Side-chain choices for a minibinder against a DUF1638 protein

A site that mixes aromatic rings and aliphatic side chains with charges and amides poses a chemical problem: a binder has to cover the oily surface without stranding polar groups away from water. The site considered here belongs to a DUF1638 domain-containing protein from Bacillota, and the binder is a helical miniprotein of 64 residues. None of these binders has been made or assayed; structures and outcomes alike are computed.

Target sequence: MNAKKAALITCEAVGAEIEKVAPADLSIKVLEFGLHNHPNKLNQRLRECLDEVEGESGYQVALFAYGLCSNGVVGLKPRRVKVVIPKVDDCISLFLGSRKEYGEQQRRDPGTFYLTKGWIEYGETPLAIYNQEVPWAKKYSPEQIHWVARETIKNYTRVALIKTGAYDTLPYEDYARETADLFGLKYEVLPGSLNLLKKLIYGHWDEDFVVVEPGTEITQEMFL

Starting binder: MSLYEMTEEEIEKLIDRIVEKLIKKLSKEEQEKYRKGVKNIIRDEIYPSALWDEYLIEFVLENN

This is the structural model for those sequences.
């Protein structure tokens, strides 16, 4: 165990990966999925978590299992703790294990819809919407929902299930294949990695991280 | 352009643009009949769904 006391702040959709790598005594604060669509709310929730960490005795570092993705981290300013954030644009890079790998996948097929266990279980996926398994979709006819889903999904080319190594992926591979088959998309399984999360959690903060000292405001430029 | 950086007014205009592009190939009669329903679905979907990311938004804005 590192001599410094740390708290990790994470999205519930990253939970399986965190559970796989985190030490049992790591303090973890979990935020709900979907905040990426509400940047001001994400920022507020992150600020609240940071304030809680700074209000508790003995914490020296707050670890964010987030990236720049949402601009939700921009403007936060720790007062007493160091804040460490992966230098990535979104959480897909966390699952792929690097910003570089995400960039390569995007260049190869920019129309990729990525899935993990967490995204399937906590997200409102195209398949869940199509099957009217989400509450808001139930008020529309199947005809309306199916038409909109198909016309929208035509703009994608690939469904990719990311294998992070945190869990048995067969059920989620089956789910992702069903999604691709229903909508006529390519289906791929991509190797992911837990390495970026391990480096975050265990203190190996190299050039793939933004390390923010107390008194410094987080800026978008820090993620360049 | 990211949804994260858009105002409510800009998002509503984006929704209108998305709807018009989706229904464009329908007859004028069908467009009038279905426009409101399609708009309501897109409005409900655009925030919570992982589907509407920067890729899809940019694709819709760039295609006629």
């Amino acid at each position: 165990m590192n001599a410094k006391k740390a708290a990790l702040i994470t999205c519930e959709a990253v939970g399986a990966e965190i559970e796989k790598v985190a030490p049992a005594d790591l303090s973890i604060k979990v935020l709900e999925f979907g905040l990426h669509n509400h940047p001001n709310k994400l920022n507020q929730r992150l600020r609240e978590c940071l304030d809680e960490v700074e209000g508790e005795s003995g914490y020296q570092v707050a670890l964010f299992a987030y990236g720049l993705c949402s601009n939700g981290v921009v403007g936060l300013k720790p007062r007493r703790v160091k804040v460490v954030i992966p230098k990535v644009d979104d959480c897909i890079s966390l699952f792929l294990g690097s910003r570089k790998e995400y960039g390569e996948q995007q260049r190869r097929d920019p129309g990729t819809f990525y899935l993990t266990k967490g995204w399937i279980e906590y997200g409102e996926t195209p398949l869940a919407i199509y099957n009217q398994e989400v509450p808001w979709a139930k008020k529309y006819s199947p005809e309306q929902i199916h038409w909109v889903a198909r016309e929208t999904i035509k703009n994608y080319t690939r469904v990719a299930l990311i294998k992070t190594g945190a869990y048995d992926t067969l059920p989620y591979e089956d789910y992702a294949r069903e999604t691709a088959d229903l909508f006529g998309l390519k289906y791929e399984v991509l190797p992911g990695s837990l390495n970026l999360l391990k480096k975050l959690i265990y203190g190996h903060w190299d050039e793939d991280f933004v390390v923010v000292e107390p008194g410094t405001e987080i800026t978008q430029e820090m993620f360049l | 352009m990211s949804l994260y950086e858009m105002t409510e007014e800009e998002i509503e205009k984006l929704i209108d643009r998305i709807v018009e592009k989706l229904i464009k190939k329908l007859s004028k009669e069908e467009q009038e009949k279905y426009r409101k329903g399609v708009k309501n679905i897109i409005r409900d979907e655009i925030y919570p769904s992982a589907l509407w990311d920067e890729y899809l938004i940019e694709f819709v804005l760039e295609n006629n």

Each mutant carries one swap and is compared with the working design, the best binder up to that point.

1. True or false: with D44L, the binder no longer binds as well as the starting design? True, it is predicted to bind far less well. Binder Asp44, in helix 2, rests against target Trp136, forms a salt bridge with Lys139 and hydrogen-bonds to Tyr140. Leucine is similar in size but can make neither polar link, which probably explains why the mutant has no reliable modelled placement.

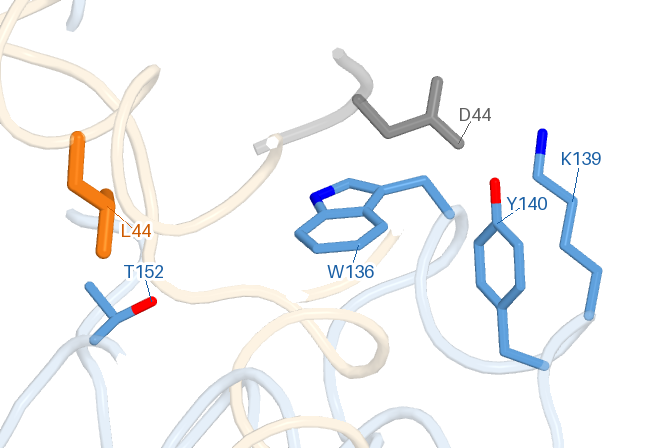
D44L overlaid on the earlier pose near target Trp136, Lys139 and Tyr140, with the old side chain gray, the new one orange and target residues blue. Here and below, any dashes link polar atoms that lie close in one sampled model; the description keeps to bonds found in a majority of the models.

2. Is I41F affinity-enhancing, affinity-reducing or affinity-neutral? Strongly affinity-reducing, by prediction. Binder Ile41, in helix 2, nestles among target Tyr140, Gln144, Ile145 and Val148. Phenylalanine keeps the hydrophobic character, yet no convincing complex emerges, suggesting that its rigid ring is too large for this space.

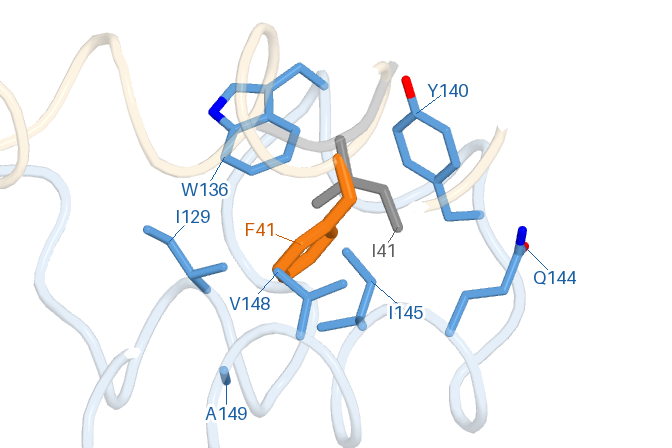
I41F overlaid on the earlier pose, among target Tyr140, Gln144, Ile145 and Val148.

3. Does D44E improve or worsen binding? It greatly worsens predicted binding. Glutamate retains the charge that binder Asp44 offers target Lys139, but the binder's position becomes uncertain. The extra methylene may push the carboxylate past the spot where it can engage both Lys139 and Tyr140, so charge alone seems insufficient.

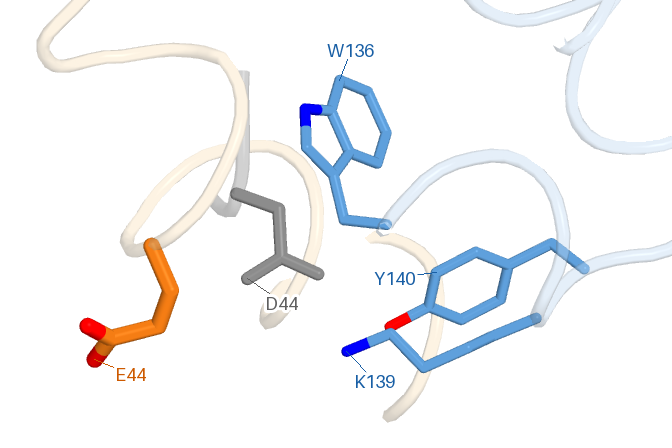
D44E beside target Trp136, Lys139 and Tyr140.

4. Would Y4R compromise the binder's hold? Unlikely; the modelled hold stays about the same. Binder Tyr4, in the N-terminal loop, lies against target Asn37, Pro39 and Ser70. Arginine trades Asn37 for Asn71 and adds a hydrogen bond to Ser70. This largely polar patch appears to accept either side chain, and the working design keeps tyrosine.

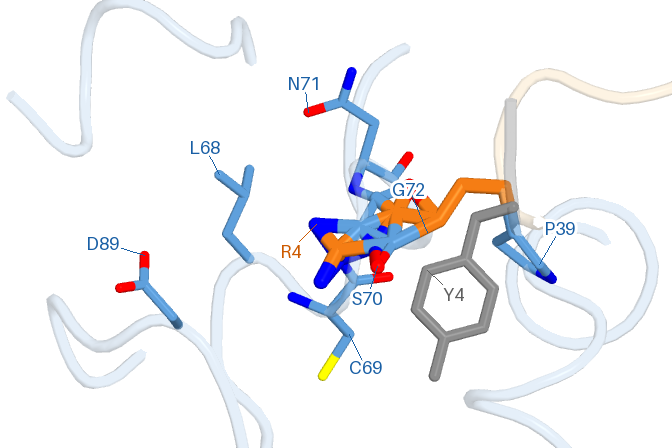
Y4R near target Pro39, Ser70 and Asn71.

5. Does D53Y make the association less stable? Yes, it is predicted to be much less stable. Binder Asp53, in the loop between helices 2 and 3, hydrogen-bonds to target Tyr156. The mutant cannot be placed with confidence. A bulky phenol probably cannot reproduce the short carboxylate's bond, and it may also disturb the loop.

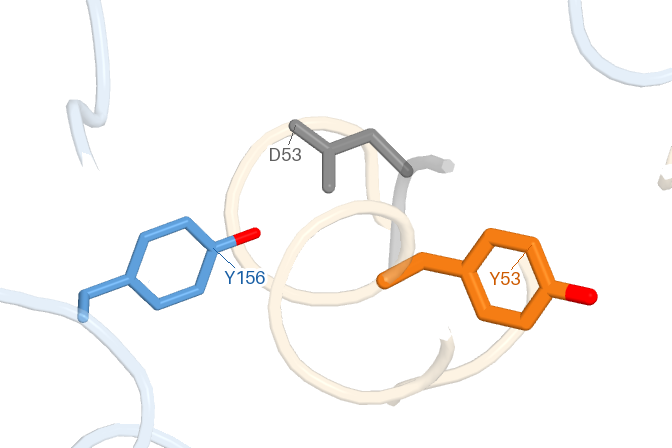
D53Y overlaid on the earlier pose, beside target Tyr156.

6. How should Y47R rank against the working design? About level in computed binding. Binder Tyr47, in helix 2, has a backbone hydrogen bond with target Asn37 and leans on His38. Arginine preserves both, plausibly because its long chain and flat guanidinium can stand in for the ring. Tyrosine stays.

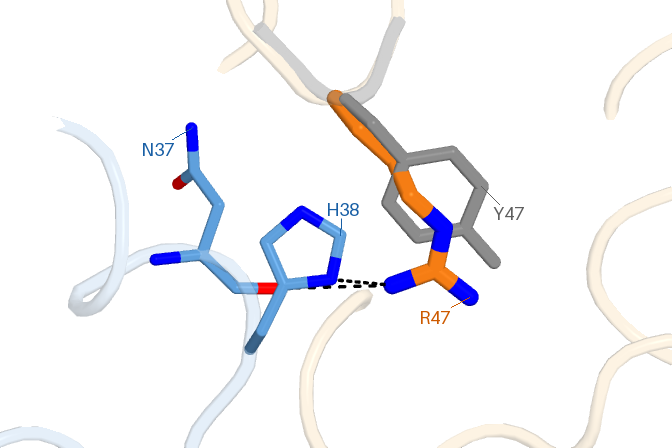
Y47R with target Asn37 and His38.

7. True or false: with P48N, the binder no longer binds as well as the working design? False; it is predicted to bind better. At the end of helix 2, binder Pro48 touches target Glu124, whereas asparagine lies against Trp136. Binder Leu56 also gains contact with target Thr152, while binder Glu45 and Tyr47 stop packing against target Ile129 and His38, respectively. Removing proline's backbone constraint may let the helix settle more favorably. P48N is carried forward.

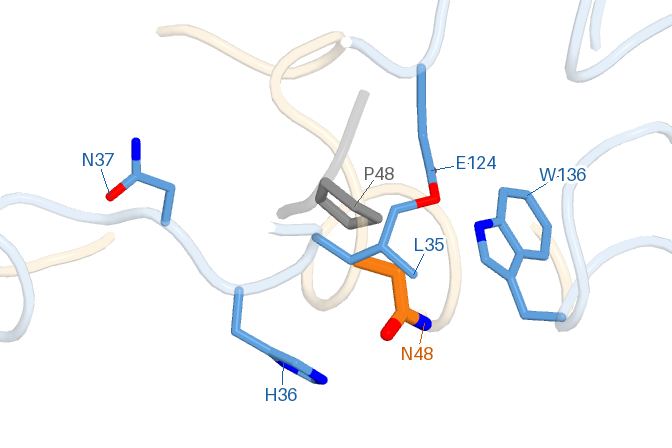
P48N near target Asn37, Glu124 and Trp136.

8. Which describes I42R: affinity-enhancing, affinity-reducing or affinity-neutral? Affinity-reducing, by a wide predicted margin. Binder Ile42, in helix 2, meets target Val148. With arginine there is no dependable bound arrangement, perhaps because a long, charged side chain is costly to bury beside that nonpolar surface.

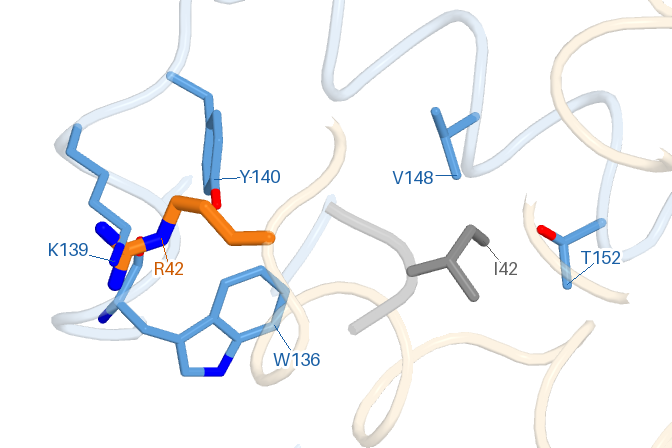
I42R overlaid on the earlier pose, near target Trp136, Val148 and Thr152.

9. Can you tell whether D44W improves or worsens binding? It worsens modelled binding severely. Binder Asp44 now nestles against target Trp136 and Tyr140 while keeping its salt bridge and hydrogen bond. Despite those aromatic neighbors, tryptophan yields no credible complex. It probably adds too much bulk as well as removing the partner for target Lys139.

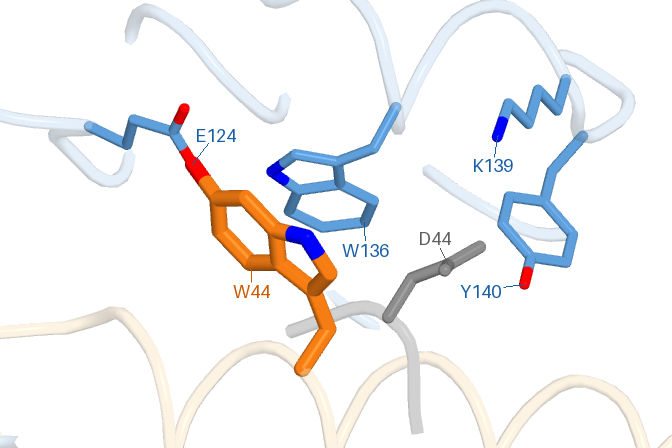
D44W among target Glu124, Trp136, Lys139 and Tyr140.

10. Would I42Y be likely to loosen the binder's hold? Yes, the predicted hold weakens. Like isoleucine, binder Tyr42 touches target Val148, and it adds a hydrogen bond to Thr152. Binder Ser49 also gains a backbone hydrogen bond with target Asn37. These contacts do not explain the decline, a reminder that extra hydrogen bonds need not make a better design.

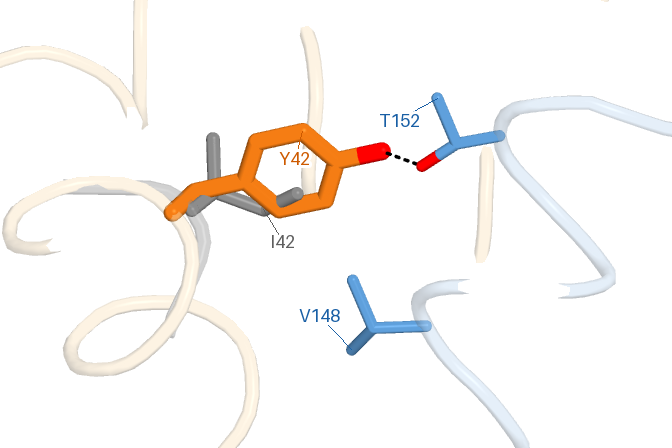
I42Y beside target Val148 and Thr152.

11. Does L56I destabilize the association? Yes, its computed stability falls. Binder Leu56, in helix 3, sits against target Thr152 and Tyr156, while isoleucine only grazes Tyr156. The two side chains have the same atoms, but branching closer to the backbone apparently draws their bulk away from the target.

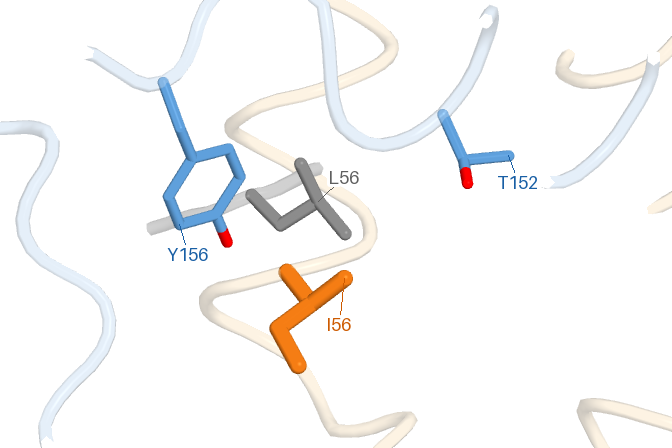
L56I with target Thr152 and Tyr156.

12. Where does I41L rank against the working design? Below it in predicted binding. Binder Leu41 keeps isoleucine's contacts with target Tyr140, Gln144, Ile145 and Val148, and adds a backbone hydrogen bond with Tyr140. The contacts leave the loss unexplained, though together with I41F it suggests a preference for isoleucine's particular shape.

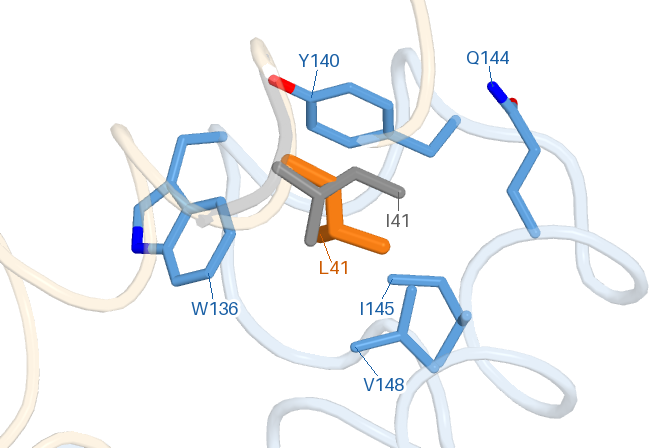
I41L among target Trp136, Tyr140, Gln144, Ile145 and Val148.

13. True or false: N48S leaves the binder binding less well than the working design? True, and the predicted loss is large. Binder Asn48 rests on target Trp136, whereas the serine mutant finds no well-defined position on the target. Serine may be too short to reach the ring, so removing proline is unlikely to be the whole benefit of P48N.

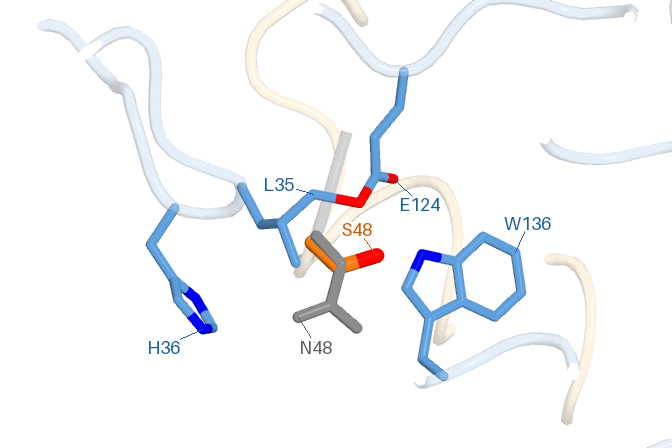
N48S overlaid on the earlier pose, near target His36, Glu124 and Trp136.

14. Should W52H be classed as affinity-enhancing, affinity-reducing or affinity-neutral? Sharply affinity-reducing, as modelled. Binder Trp52, in the loop after helix 2, covers target Thr152, but histidine makes no lasting target contact. The binder shifts, and its Leu56 leaves target Tyr156. The large indole may brace the loop in a way that the smaller, more polar ring cannot.

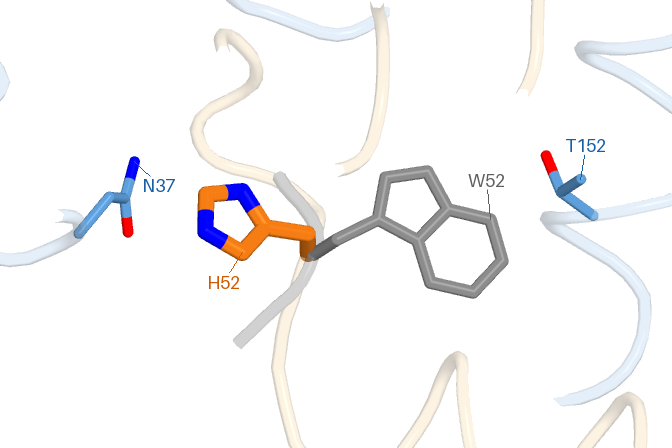
W52H near target Asn37 and Thr152.

15. Is binding improved or worsened by D44F? Predicted binding is much worse. Phenylalanine cannot replace the polar links from binder Asp44 to target Lys139 and Tyr140, and no trustworthy placement results. All the swaps at this position are consistent with a need for both negative charge and short reach.

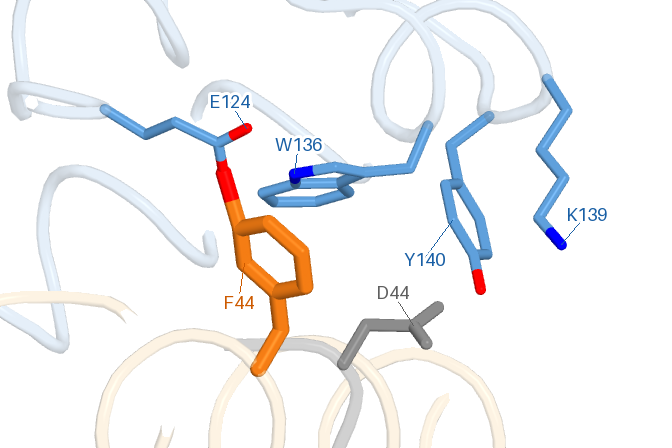
D44F beside target Trp136, Lys139 and Tyr140.

16. Would F59I compromise the hold on the target? Unlikely; the hold is expected to tighten. Binder Phe59, in helix 3, touches target Asn155 and Tyr156, while isoleucine touches only Asn155. No new contact accounts for the gain, although a smaller side chain may fit this spot more easily. F59I joins P48N in the working design.

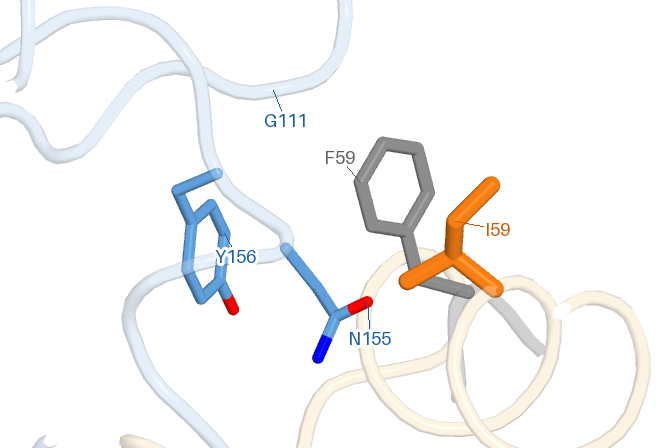
F59I near target Gly111, Asn155 and Tyr156.

17. Does Y34K make the complex less stable? No, it is predicted to become more stable. Binder Tyr34, in helix 2, has no persistent target contact, whereas lysine lies against target Trp147. Its methylenes and positive charge both suit an electron-rich indole, which may explain the gain. Meanwhile, binder Lys25 loses its salt bridge with target Glu151 but also escapes the like charge of target Lys154, and binder Ile42 leaves target Val148. Y34K is kept.

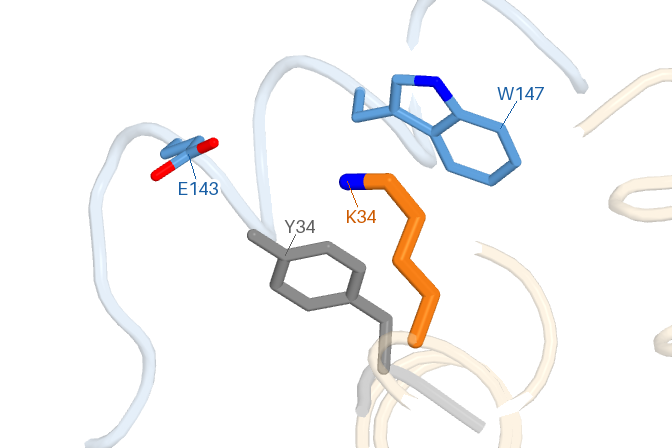
Y34K with target Glu143 and Trp147.

18. How should Y47K be ranked against the working design? Far below it in predicted binding. Binder Tyr47 now has a backbone hydrogen bond with target His38, which lysine merely brushes. Elsewhere, binder Lys34 leaves target Trp147, and binder Tyr55 loses its hydrogen bond to the backbone of target Asn155. Binder Lys25 again nears target Lys154, though binder Ile42 regains target Val148. Since arginine is tolerated here in an earlier design, losing a broad, flat group may matter more than adding charge.

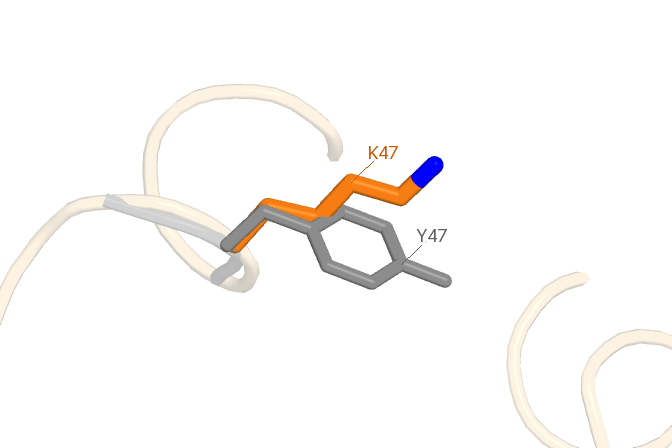
Y47K, with no target residue close enough to be drawn.

The best design overall combines Y34K, P48N and F59I. It ranks far above the start in predicted binding, and its interface is modelled with confidence.

Final binder: MSLYEMTEEEIEKLIDRIVEKLIKKLSKEEQEKKRKGVKNIIRDEIYNSALWDEYLIEIVLENN

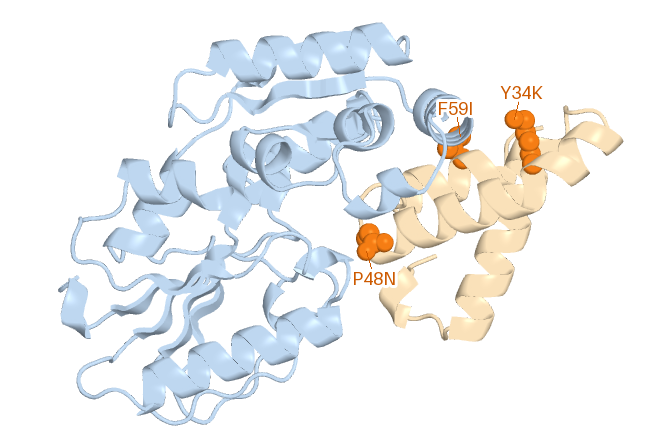
The whole final complex, with the target pale blue, the binder pale orange and the Y34K, P48N and F59I side chains as orange spheres.

The predictions favor a binder whose helix 2 fits closely against the target surface from Trp136 to Val148. Binder position 44 calls for a short carboxylate facing target Lys139 and Tyr140, and position 41 for isoleucine in the neighboring hydrophobic patch. Isoleucine also fares best of the residues tried at 42. Asparagine at 48 and lysine at 34 are the preferred partners for target Trp136 and Trp147, respectively.

Around target Thr152, Asn155 and Tyr156, the predictions favor a binder loop with a large aromatic at 52 and aspartate at 53, followed by leucine at 56 and the compact isoleucine at 59. Binder positions 4 and 47 accept tyrosine or arginine, at least in the starting design. The swaps to avoid are those that add bulk at 41, 42 or 53, alter charge or reach at 44, shrink the side chain at 48 or 52, put lysine at 47, or treat leucine and isoleucine as interchangeable at 41 and 56.